Researcher: Which surface of the target, a putative acyltransferase from Gammaproteobacteria, does this minibinder cover?

Target: MMTNLCIRRATLADAEAISHVIIQTLKEVSSKDYPDSVINEVIKSFSKEQITVKMKQRKIIVITEKNHIIGTASLEGNLVRTVFVLPNKQGKKAGSLLMHYLEEMARKESISSLTVSSSITAEGFYQKLGYSALSNEYYGEERTIIMEKKLSELP

Starting binder: MEEFAELFRRAREIIAALDEKDPHDPDGQEQLREAYRIFEEIEDQLRASFRGDSGSHFGEDDIGEDELREAFQSIFTKIQAFRLLRRDNNQNI

The predicted pose of the binder on its target:
């Protein structure tokens, strides 16, 4: 049976599934780099209820495999937010497909560029999609890389 | 030299302000940077206080080393969580 990946706007009925994707990814991946206390604090911002609140301010999309939500991404204006793909579903281009869909949504709204706050680990992913580093935000020895892709210009 | 009570008070004020904001708010970057600076100052003072000859213990009537370390860890956890929430993802996609 062929795998069928579909992308669509999220609805309120999706809030619990979106929360699960994010929390499971944080627990399985980010827990390798951060204490459990930090992860437990972060996941409070991604409860089902908090996802419903975020839907009021963001355009949230989901990617499904066989009708199961395996990833999410969102836009708040021109700002890319909350890009997560389940760990066991990485390597299937789900992240790239989500970003392409966000970029088309942005173009339809006449948004000329997208900005993302990338980790050092995710920088290569965004570079391959045509994002370029604009600046760094430093927090001690850690940094967040502010990256931008212009949508109205040829690559 | 700032006392522990003042450093913790300032850190808690910054955390409270950050809790009221969207993690991606542009003003949050400077507040988070300042919180990290205060965190490092508290850590340095804890090291100096409990490594030196003045002792690592405060008697029964004082706030103990364990209580200070727990307060420090709570602040650190909040600061770290805000840093993670400012990023658009926390994994390699």
């Amino acid at each position: 049976m062929m795998t069928n990946l579909c992308i669509r706007r999220a609805t309120l009925a999706d809030a619990e599934a979106i929360s699960h994707v994010i929390i499971q990814t944080l627990k399985e991946v980010s827990s390798k780099d951060y204490p459990d206390s930090v992860i437990n604090e972060v996941i409070k911002s991604f409860s089902k209820e908090q996802i419903t609140v975020k839907m009021k301010q963001r355009k949230i999309i989901v990617i499904t495999e066989k009708n199961h939500i395996i990833g999410t991404a969102s836009l708040e204006g021109n700002l890319v937010r909350t890009v997560f793909v389940l760990p066991n579903k990485q390597g299937k281009k789900a992240g790239s497909l989500l970003m392409h869909y966000l970029e088309e949504m942005a173009r339809k709204e006449s948004i000329s560029s997208l900005t993302v706050s990338s980790s050092i680990t995710a920088e290569g992913f965004y570079q391959k999609l045509g994002y370029s580093a604009l600046s760094n935000e430093y927090y001690g020895e850690e940094r967040t890389i502010i990256m931008e892709k212009k949508l109205s210009e040829l690559p | 030299m700032e006392e522990f009570a003042e450093l913790f008070r300032r850190a808690r004020e910054i955390i409270a302000a950050l809790d009221e904001k969207d993690p991606h708010d542009p003003d949050g970057q400077e507040q988070l940077r300042e919180a990290y600076r205060i965190f490092e100052e508290i850590e340095d003072q804890l090291r100096a206080s409990f490594r030196g000859d003045s002792g690592s213990h405060f008697g029964e009537d004082d706030i103990g080393e364990d209580e200070l370390r727990e307060a420090f860890q709570s602040i650190f956890t909040k600061i770290q969580a805000f840093r993670l929430l400012r990023r658009d993802n926390n994994q390699n996609i």

Modeller: It spans helices, strands and connecting loops, mainly using its third helix and the tail that follows. Nothing here is measured: a model predicts every structure and every effect on binding.

Researcher: Would the first trial, Arg86 to Lys in the binder's third helix, be a step backward?

Modeller: Yes, predicted binding worsens. Lysine keeps the salt bridge to the target's Glu137, but only rests against its Tyr139, where arginine makes a hydrogen bond. Charge alone seems insufficient, so arginine stays.

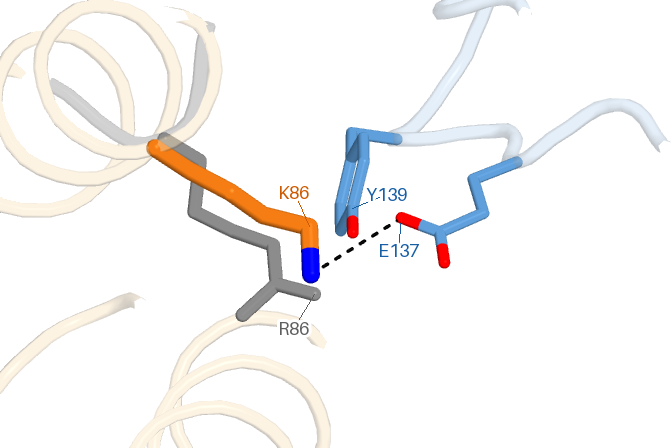
Arg86 to Lys beside Glu137 and Tyr139, with the old side chain gray, the new one orange and target residues blue. Throughout, dashed lines are the polar contacts of just the one model drawn; the text goes by what most predictions agree on, which may be fewer bonds.

Researcher: Is combining Lys78 to Ile, Arg83 to Met, Leu84 to Glu and Asp88 to Val an upgrade?

Modeller: No, it's a large predicted downgrade, with no reliable placement on the target. The edits remove salt bridges to the target's Glu41 and Arg81 and a hydrogen bond to its Tyr34, and put charge where leucine meets its Tyr34 and Val42. Any of these could matter.

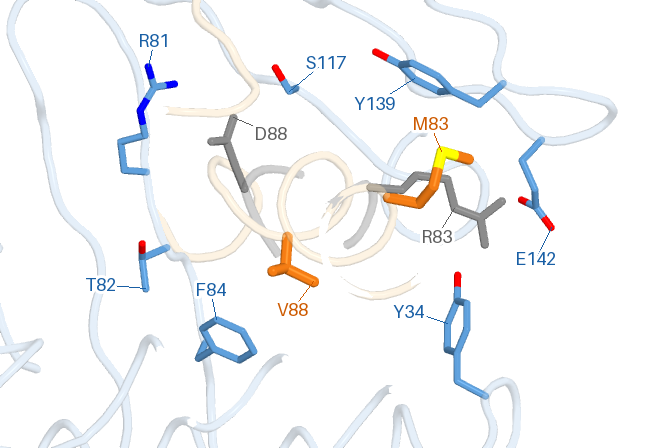
Asp88 to Val and Arg83 to Met, laid onto the earlier pose near target Tyr34, Arg81, Thr82 and Tyr139.

Researcher: How would Lys78 to Asp with Ile93 to Val change the interaction?

Modeller: It would weaken it, the model predicts. Aspartate turns the salt bridge with the target's Glu41 into a meeting of like charges. At the binder's tip, isoleucine touches target Val83, Gly95 and Phe125, while the smaller valine keeps only Phe125. Both plausibly contribute.

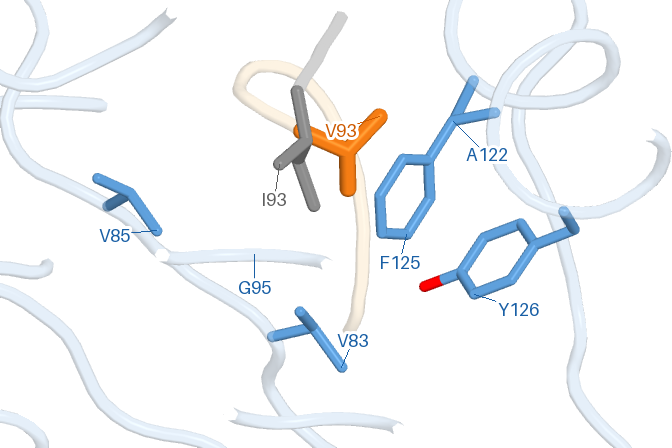
Ile93 to Val near target Val83, Gly95 and Phe125.

Researcher: Would Gln80 to Phe, in the third helix, be a step backward?

Modeller: No, a predicted step forward, and it becomes the current lead. Glutamine touches only the target's Val38, whereas phenylalanine also reaches its Tyr34, and the binder's Phe76 now meets target Pro35 and Val38. An aromatic ring probably covers this hydrophobic patch better than a polar amide.

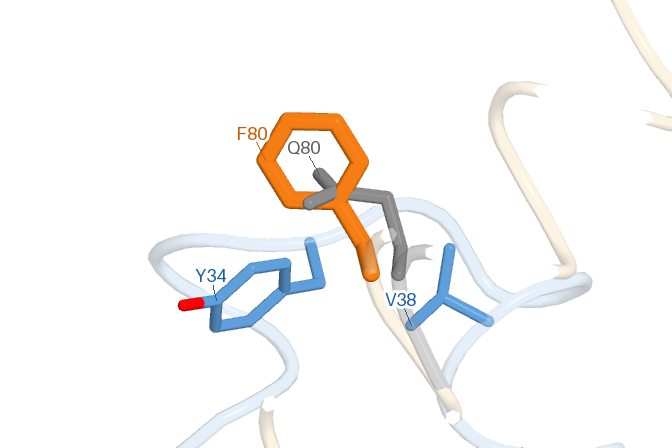
Gln80 to Phe beside target Tyr34 and Val38.

Researcher: Is Asn89 to Glu, in the tail, an upgrade over the current lead?

Modeller: No, it's a computed downgrade. Asparagine lies against the target's Val83 and hydrogen-bonds to its Ser117 backbone. Glutamate only grazes target Val83 and Phe84, and the binder's Asp88 loses its salt bridge to target Arg58. The longer, charged side chain appears to unsettle the tail.

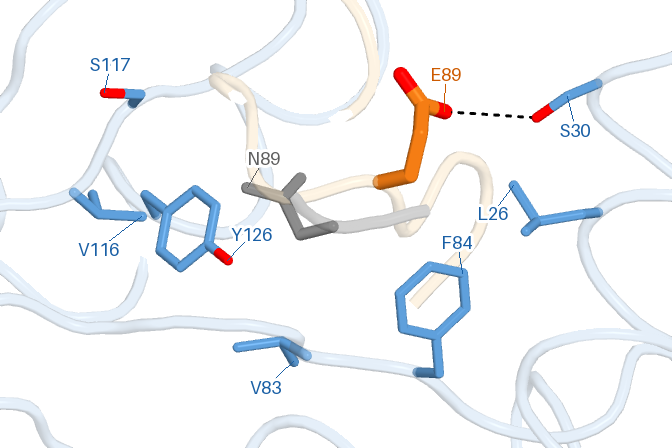
Asn89 to Glu near target Val83, Phe84 and Ser117.

Researcher: How would Leu32 to Ser, Ala81 to Ser, Asn90 to Tyr and Gln91 to Arg together change the interaction?

Modeller: They would be expected to weaken it. Arginine gains a salt bridge to the target's Asp33, and the binder's Ser81 still touches target Glu41. But tyrosine loses asparagine's backbone pairing with target Val83, and the binder's Ser32 hardly reaches target Tyr139. The losses seem to outweigh the gain, though no edit is isolated.

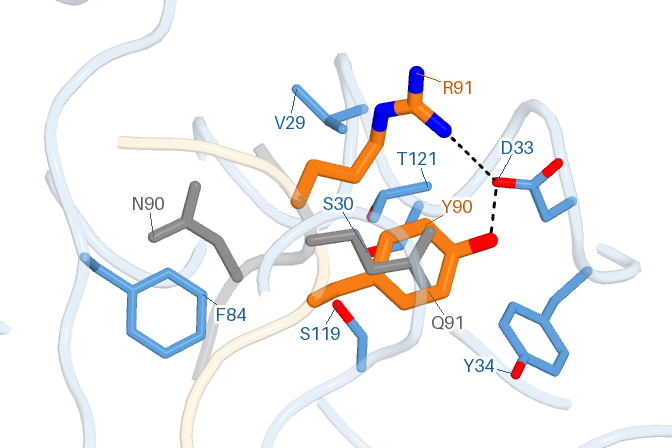
Asn90 to Tyr and Gln91 to Arg near target Val29, Asp33 and Phe84.

Researcher: Would Arg86 to Phe be a step backward?

Modeller: Yes, binding worsens in the prediction. The ring contacts the target's Ser117, Tyr139 and Thr144, but gives up the salt bridge to its Glu137. Taken with the lysine result, this suggests the site prefers arginine's combination of charge, reach and hydrogen-bond donors.

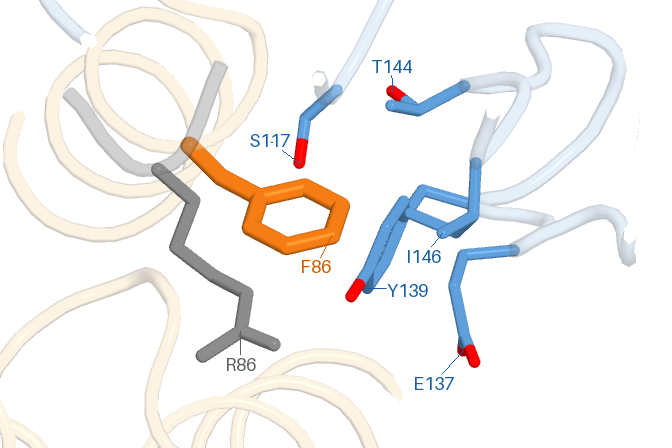
Arg86 to Phe among target Ser117, Glu137, Tyr139 and Thr144.

Researcher: Is Gln29 to Pro, in the binder's second helix, an upgrade?

Modeller: No, it's a modelled downgrade. Glutamine leans on the target's Glu137, while proline merely brushes its Tyr139. Proline also lacks the backbone hydrogen a helix uses for bonding, which may matter more than the lost contact.

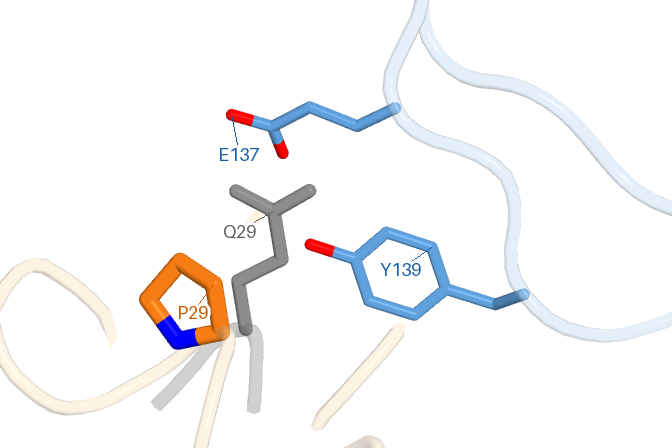
Gln29 to Pro near target Glu137 and Tyr139.

Researcher: How would Leu85 to His, Asp88 to Glu, Gln91 to Leu and Asn92 to Gln change the interaction?

Modeller: They are predicted to weaken it greatly, leaving no dependable docking. In the current lead, Leu85 nestles against target Val42, Ser45 and Phe46, and Asp88 bonds to target Arg58 and Thr82. A polar histidine or a longer acid could disturb these anchors, but the tail's other edits may contribute too.

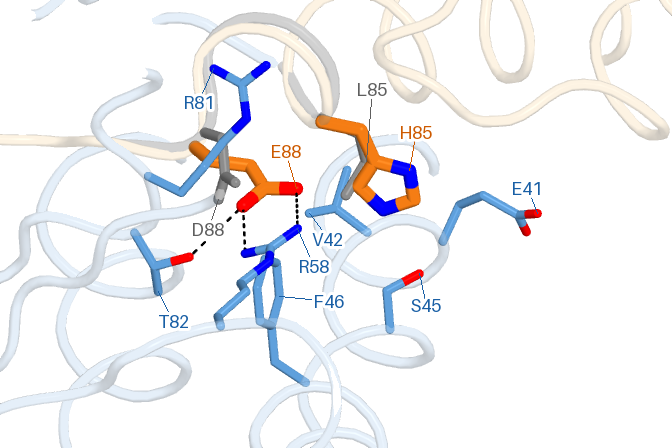
Asp88 to Glu and Leu85 to His near target Val42, Phe46, Arg58 and Thr82.

Researcher: Would pairing Arg86 to Lys with Asn89 to Glu be a step backward?

Modeller: Yes, predicted binding worsens, as with each separately. Lysine still pairs with the target's Glu137. Glutamate finds a hydrogen bond to target Ser119 but gives up Val83 and Ser117, and the binder's Asp88 again loses target Arg58.

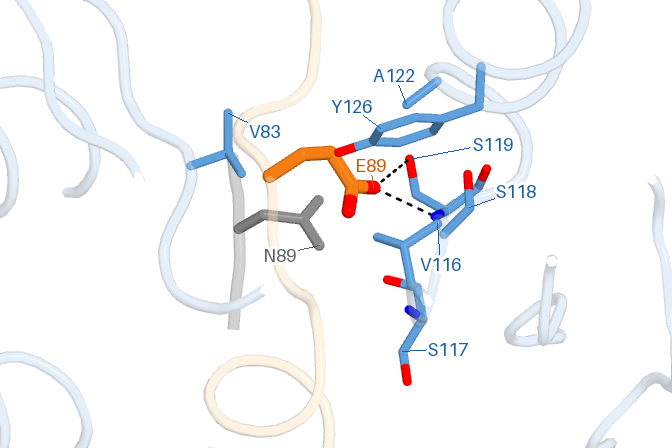
Asn89 to Glu near target Val83, Ser117 and Ser119.

Researcher: Is Leu32 to Asn with Asn90 to Glu an upgrade?

Modeller: Yes, it's a predicted upgrade, and both edits enter the current lead. In the second helix, asparagine preserves leucine's contact with target Tyr139. In the tail, glutamate keeps the backbone pairing with target Val83 and adds hydrogen bonds to the target's Gln90 and Val85 backbone. These may help, but neither edit is tested alone.

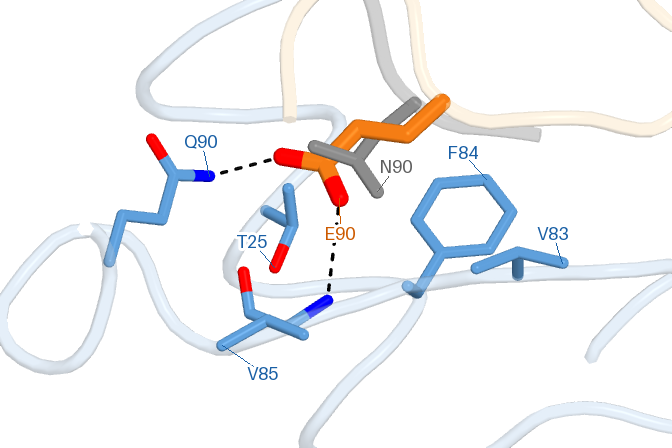
Asn90 to Glu beside target Val83, Phe84, Val85 and Gln90.

Researcher: How would His57 to Ala, Lys78 to Met, Arg87 to Gln and Gln91 to Gly change the interaction?

Modeller: They would weaken it sharply in the model, which finds no convincing pose. The binder's His57 has no stable target contact to lose. However, methionine cannot form a salt bridge with target Glu41, the arginine lying along target Ser117 to Ser119 is replaced, and glycine may loosen the tail. The cause remains unresolved.

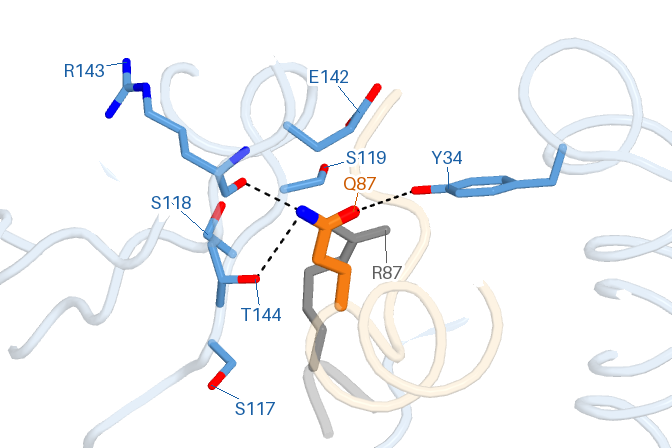
Arg87 to Gln near target Ser117, Ser119 and Thr144.

Researcher: Would Lys78 to Val, Arg86 to Lys, Glu90 to Asp and Ile93 to Lys be a step backward?

Modeller: Yes, a large predicted one, again without a trustworthy pose. Valine forfeits the salt bridge to target Glu41, aspartate shortens the side chain beside target Gln90, and a charge replaces the isoleucine against target Phe125. Lysine at binder position 86 is already unfavorable alone.

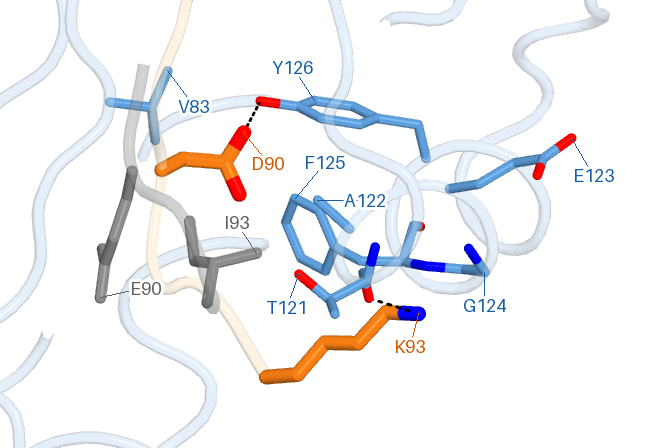
Ile93 to Lys and Glu90 to Asp near target Val83, Phe125 and Tyr126.

Researcher: Is Ile93 to Asn by itself an upgrade?

Modeller: No, it's a large computed downgrade. Isoleucine sits against the target's Phe125, while asparagine makes no lasting contact, and the binder's Arg87 and Asn89 lose contacts too. The sizes are similar, so hydrophobic character probably secures the tail's end.

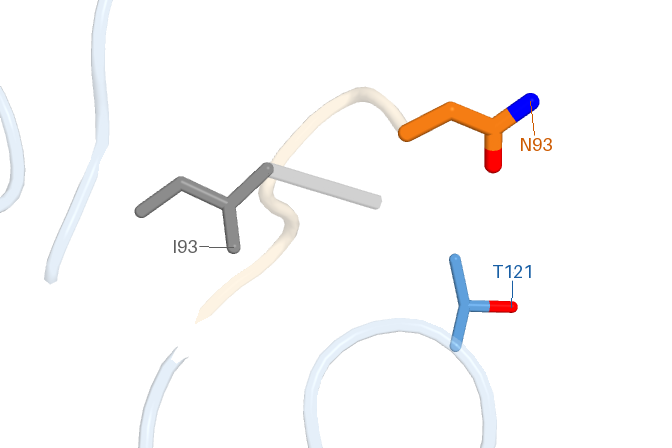
Ile93 to Asn near target Thr121, with the old binder laid onto the new pose.

Researcher: How would Asp88 to Glu with Glu90 to Asn change the interaction?

Modeller: It would weaken it, by prediction. The longer acid retains target Arg58 and Thr82 and reaches Phe46, but leaves Arg81. Asparagine keeps the backbone pairing with target Val83 but drops the hydrogen bonds to Val85 and Gln90. The contacts don't settle which edit is responsible.

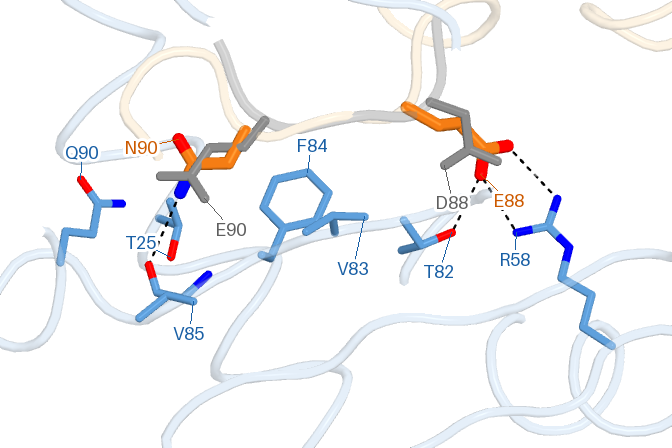
Asp88 to Glu and Glu90 to Asn near target Arg58, Thr82, Val85 and Gln90.

Researcher: Would Gln29 to Ala, Arg83 to Leu, Arg87 to Gln and Glu90 to Asn be a step backward?

Modeller: No, a predicted step forward, and all are carried into the current lead. The binder's Gln87 hydrogen-bonds to the target's Glu142, Thr144 and Arg143 backbone, where arginine only rests against the surface. Leucine keeps target Tyr139 and adds Glu142, asparagine regains target Thr25, and helix-friendly alanine makes little contact. The new hydrogen bonds are a plausible reason, but credit belongs to the set. The edits at binder positions 87 and 90 both appear in poorer combinations too, so context matters.

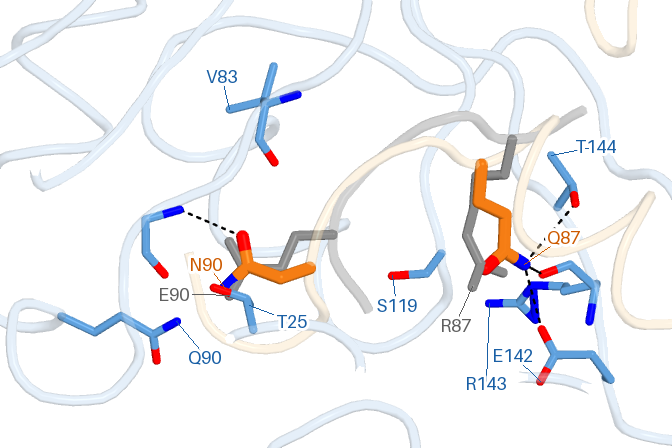
Glu90 to Asn and Arg87 to Gln near target Thr25, Val83, Glu142, Arg143 and Thr144.

Researcher: Is Ala81 to Tyr, in the third helix, an upgrade?

Modeller: No, it's a large predicted downgrade, and the binder has no credible placement. Alanine sits against the target's Glu41, where a bulky ring probably keeps the helices from fitting together.

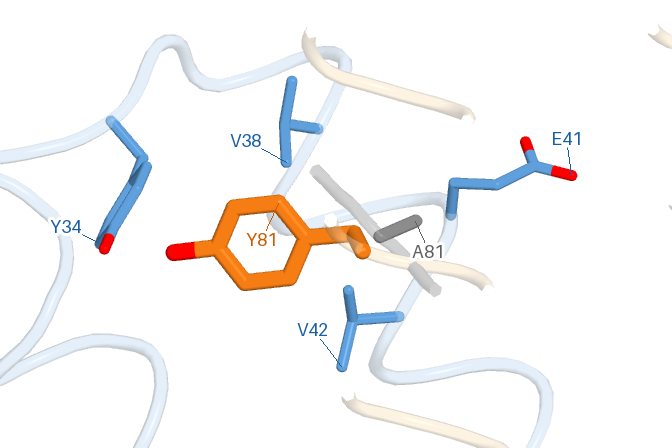
Ala81 to Tyr near target Tyr34, Val38, Glu41 and Val42.

Researcher: Which design comes out best?

Modeller: The current lead, with a confidently modelled interface and far better predicted binding than the start. It carries Gln29 to Ala, Leu32 to Asn, Gln80 to Phe, Arg83 to Leu and Arg87 to Gln, with position 90 back at asparagine.

Final binder: MEEFAELFRRAREIIAALDEKDPHDPDGAEQNREAYRIFEEIEDQLRASFRGDSGSHFGEDDIGEDELREAFQSIFTKIFAFLLLRQDNNQNI

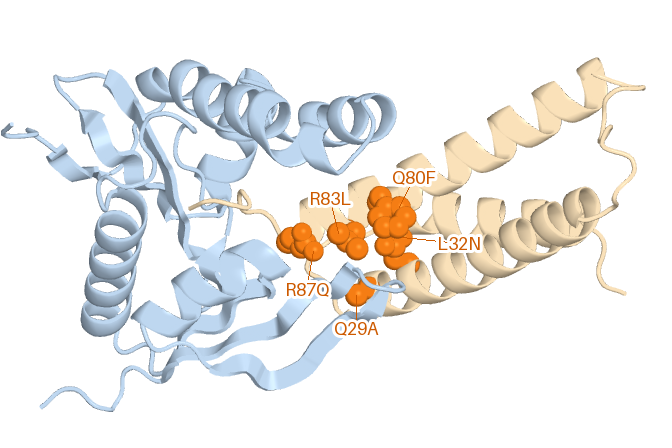
The final complex, with the target pale blue, the binder pale orange and side chains that differ from the start as orange spheres.

Researcher: What does this target want from a binder?

Modeller: The predictions favor a hydrophobic helix face, with Phe80, Leu84 and Leu85 covering target Tyr34, Val38, Val42 and Phe46, and a small residue at binder position 81. The binder's Lys78 and Arg86 supply positive charges for target Glu41 and Glu137, although Lys78 is never changed alone. Its Gln87 offers hydrogen bonds around target Thr144.

In the tail, they favor compact polar residues at 88 and 89, asparagine or glutamate at 90 with its backbone paired to target Val83, and hydrophobic Ile93 against target Phe125. They disfavor bulk at binder position 81, proline at 29, lysine or phenylalanine at 86, glutamate at 89 and a polar residue at 93.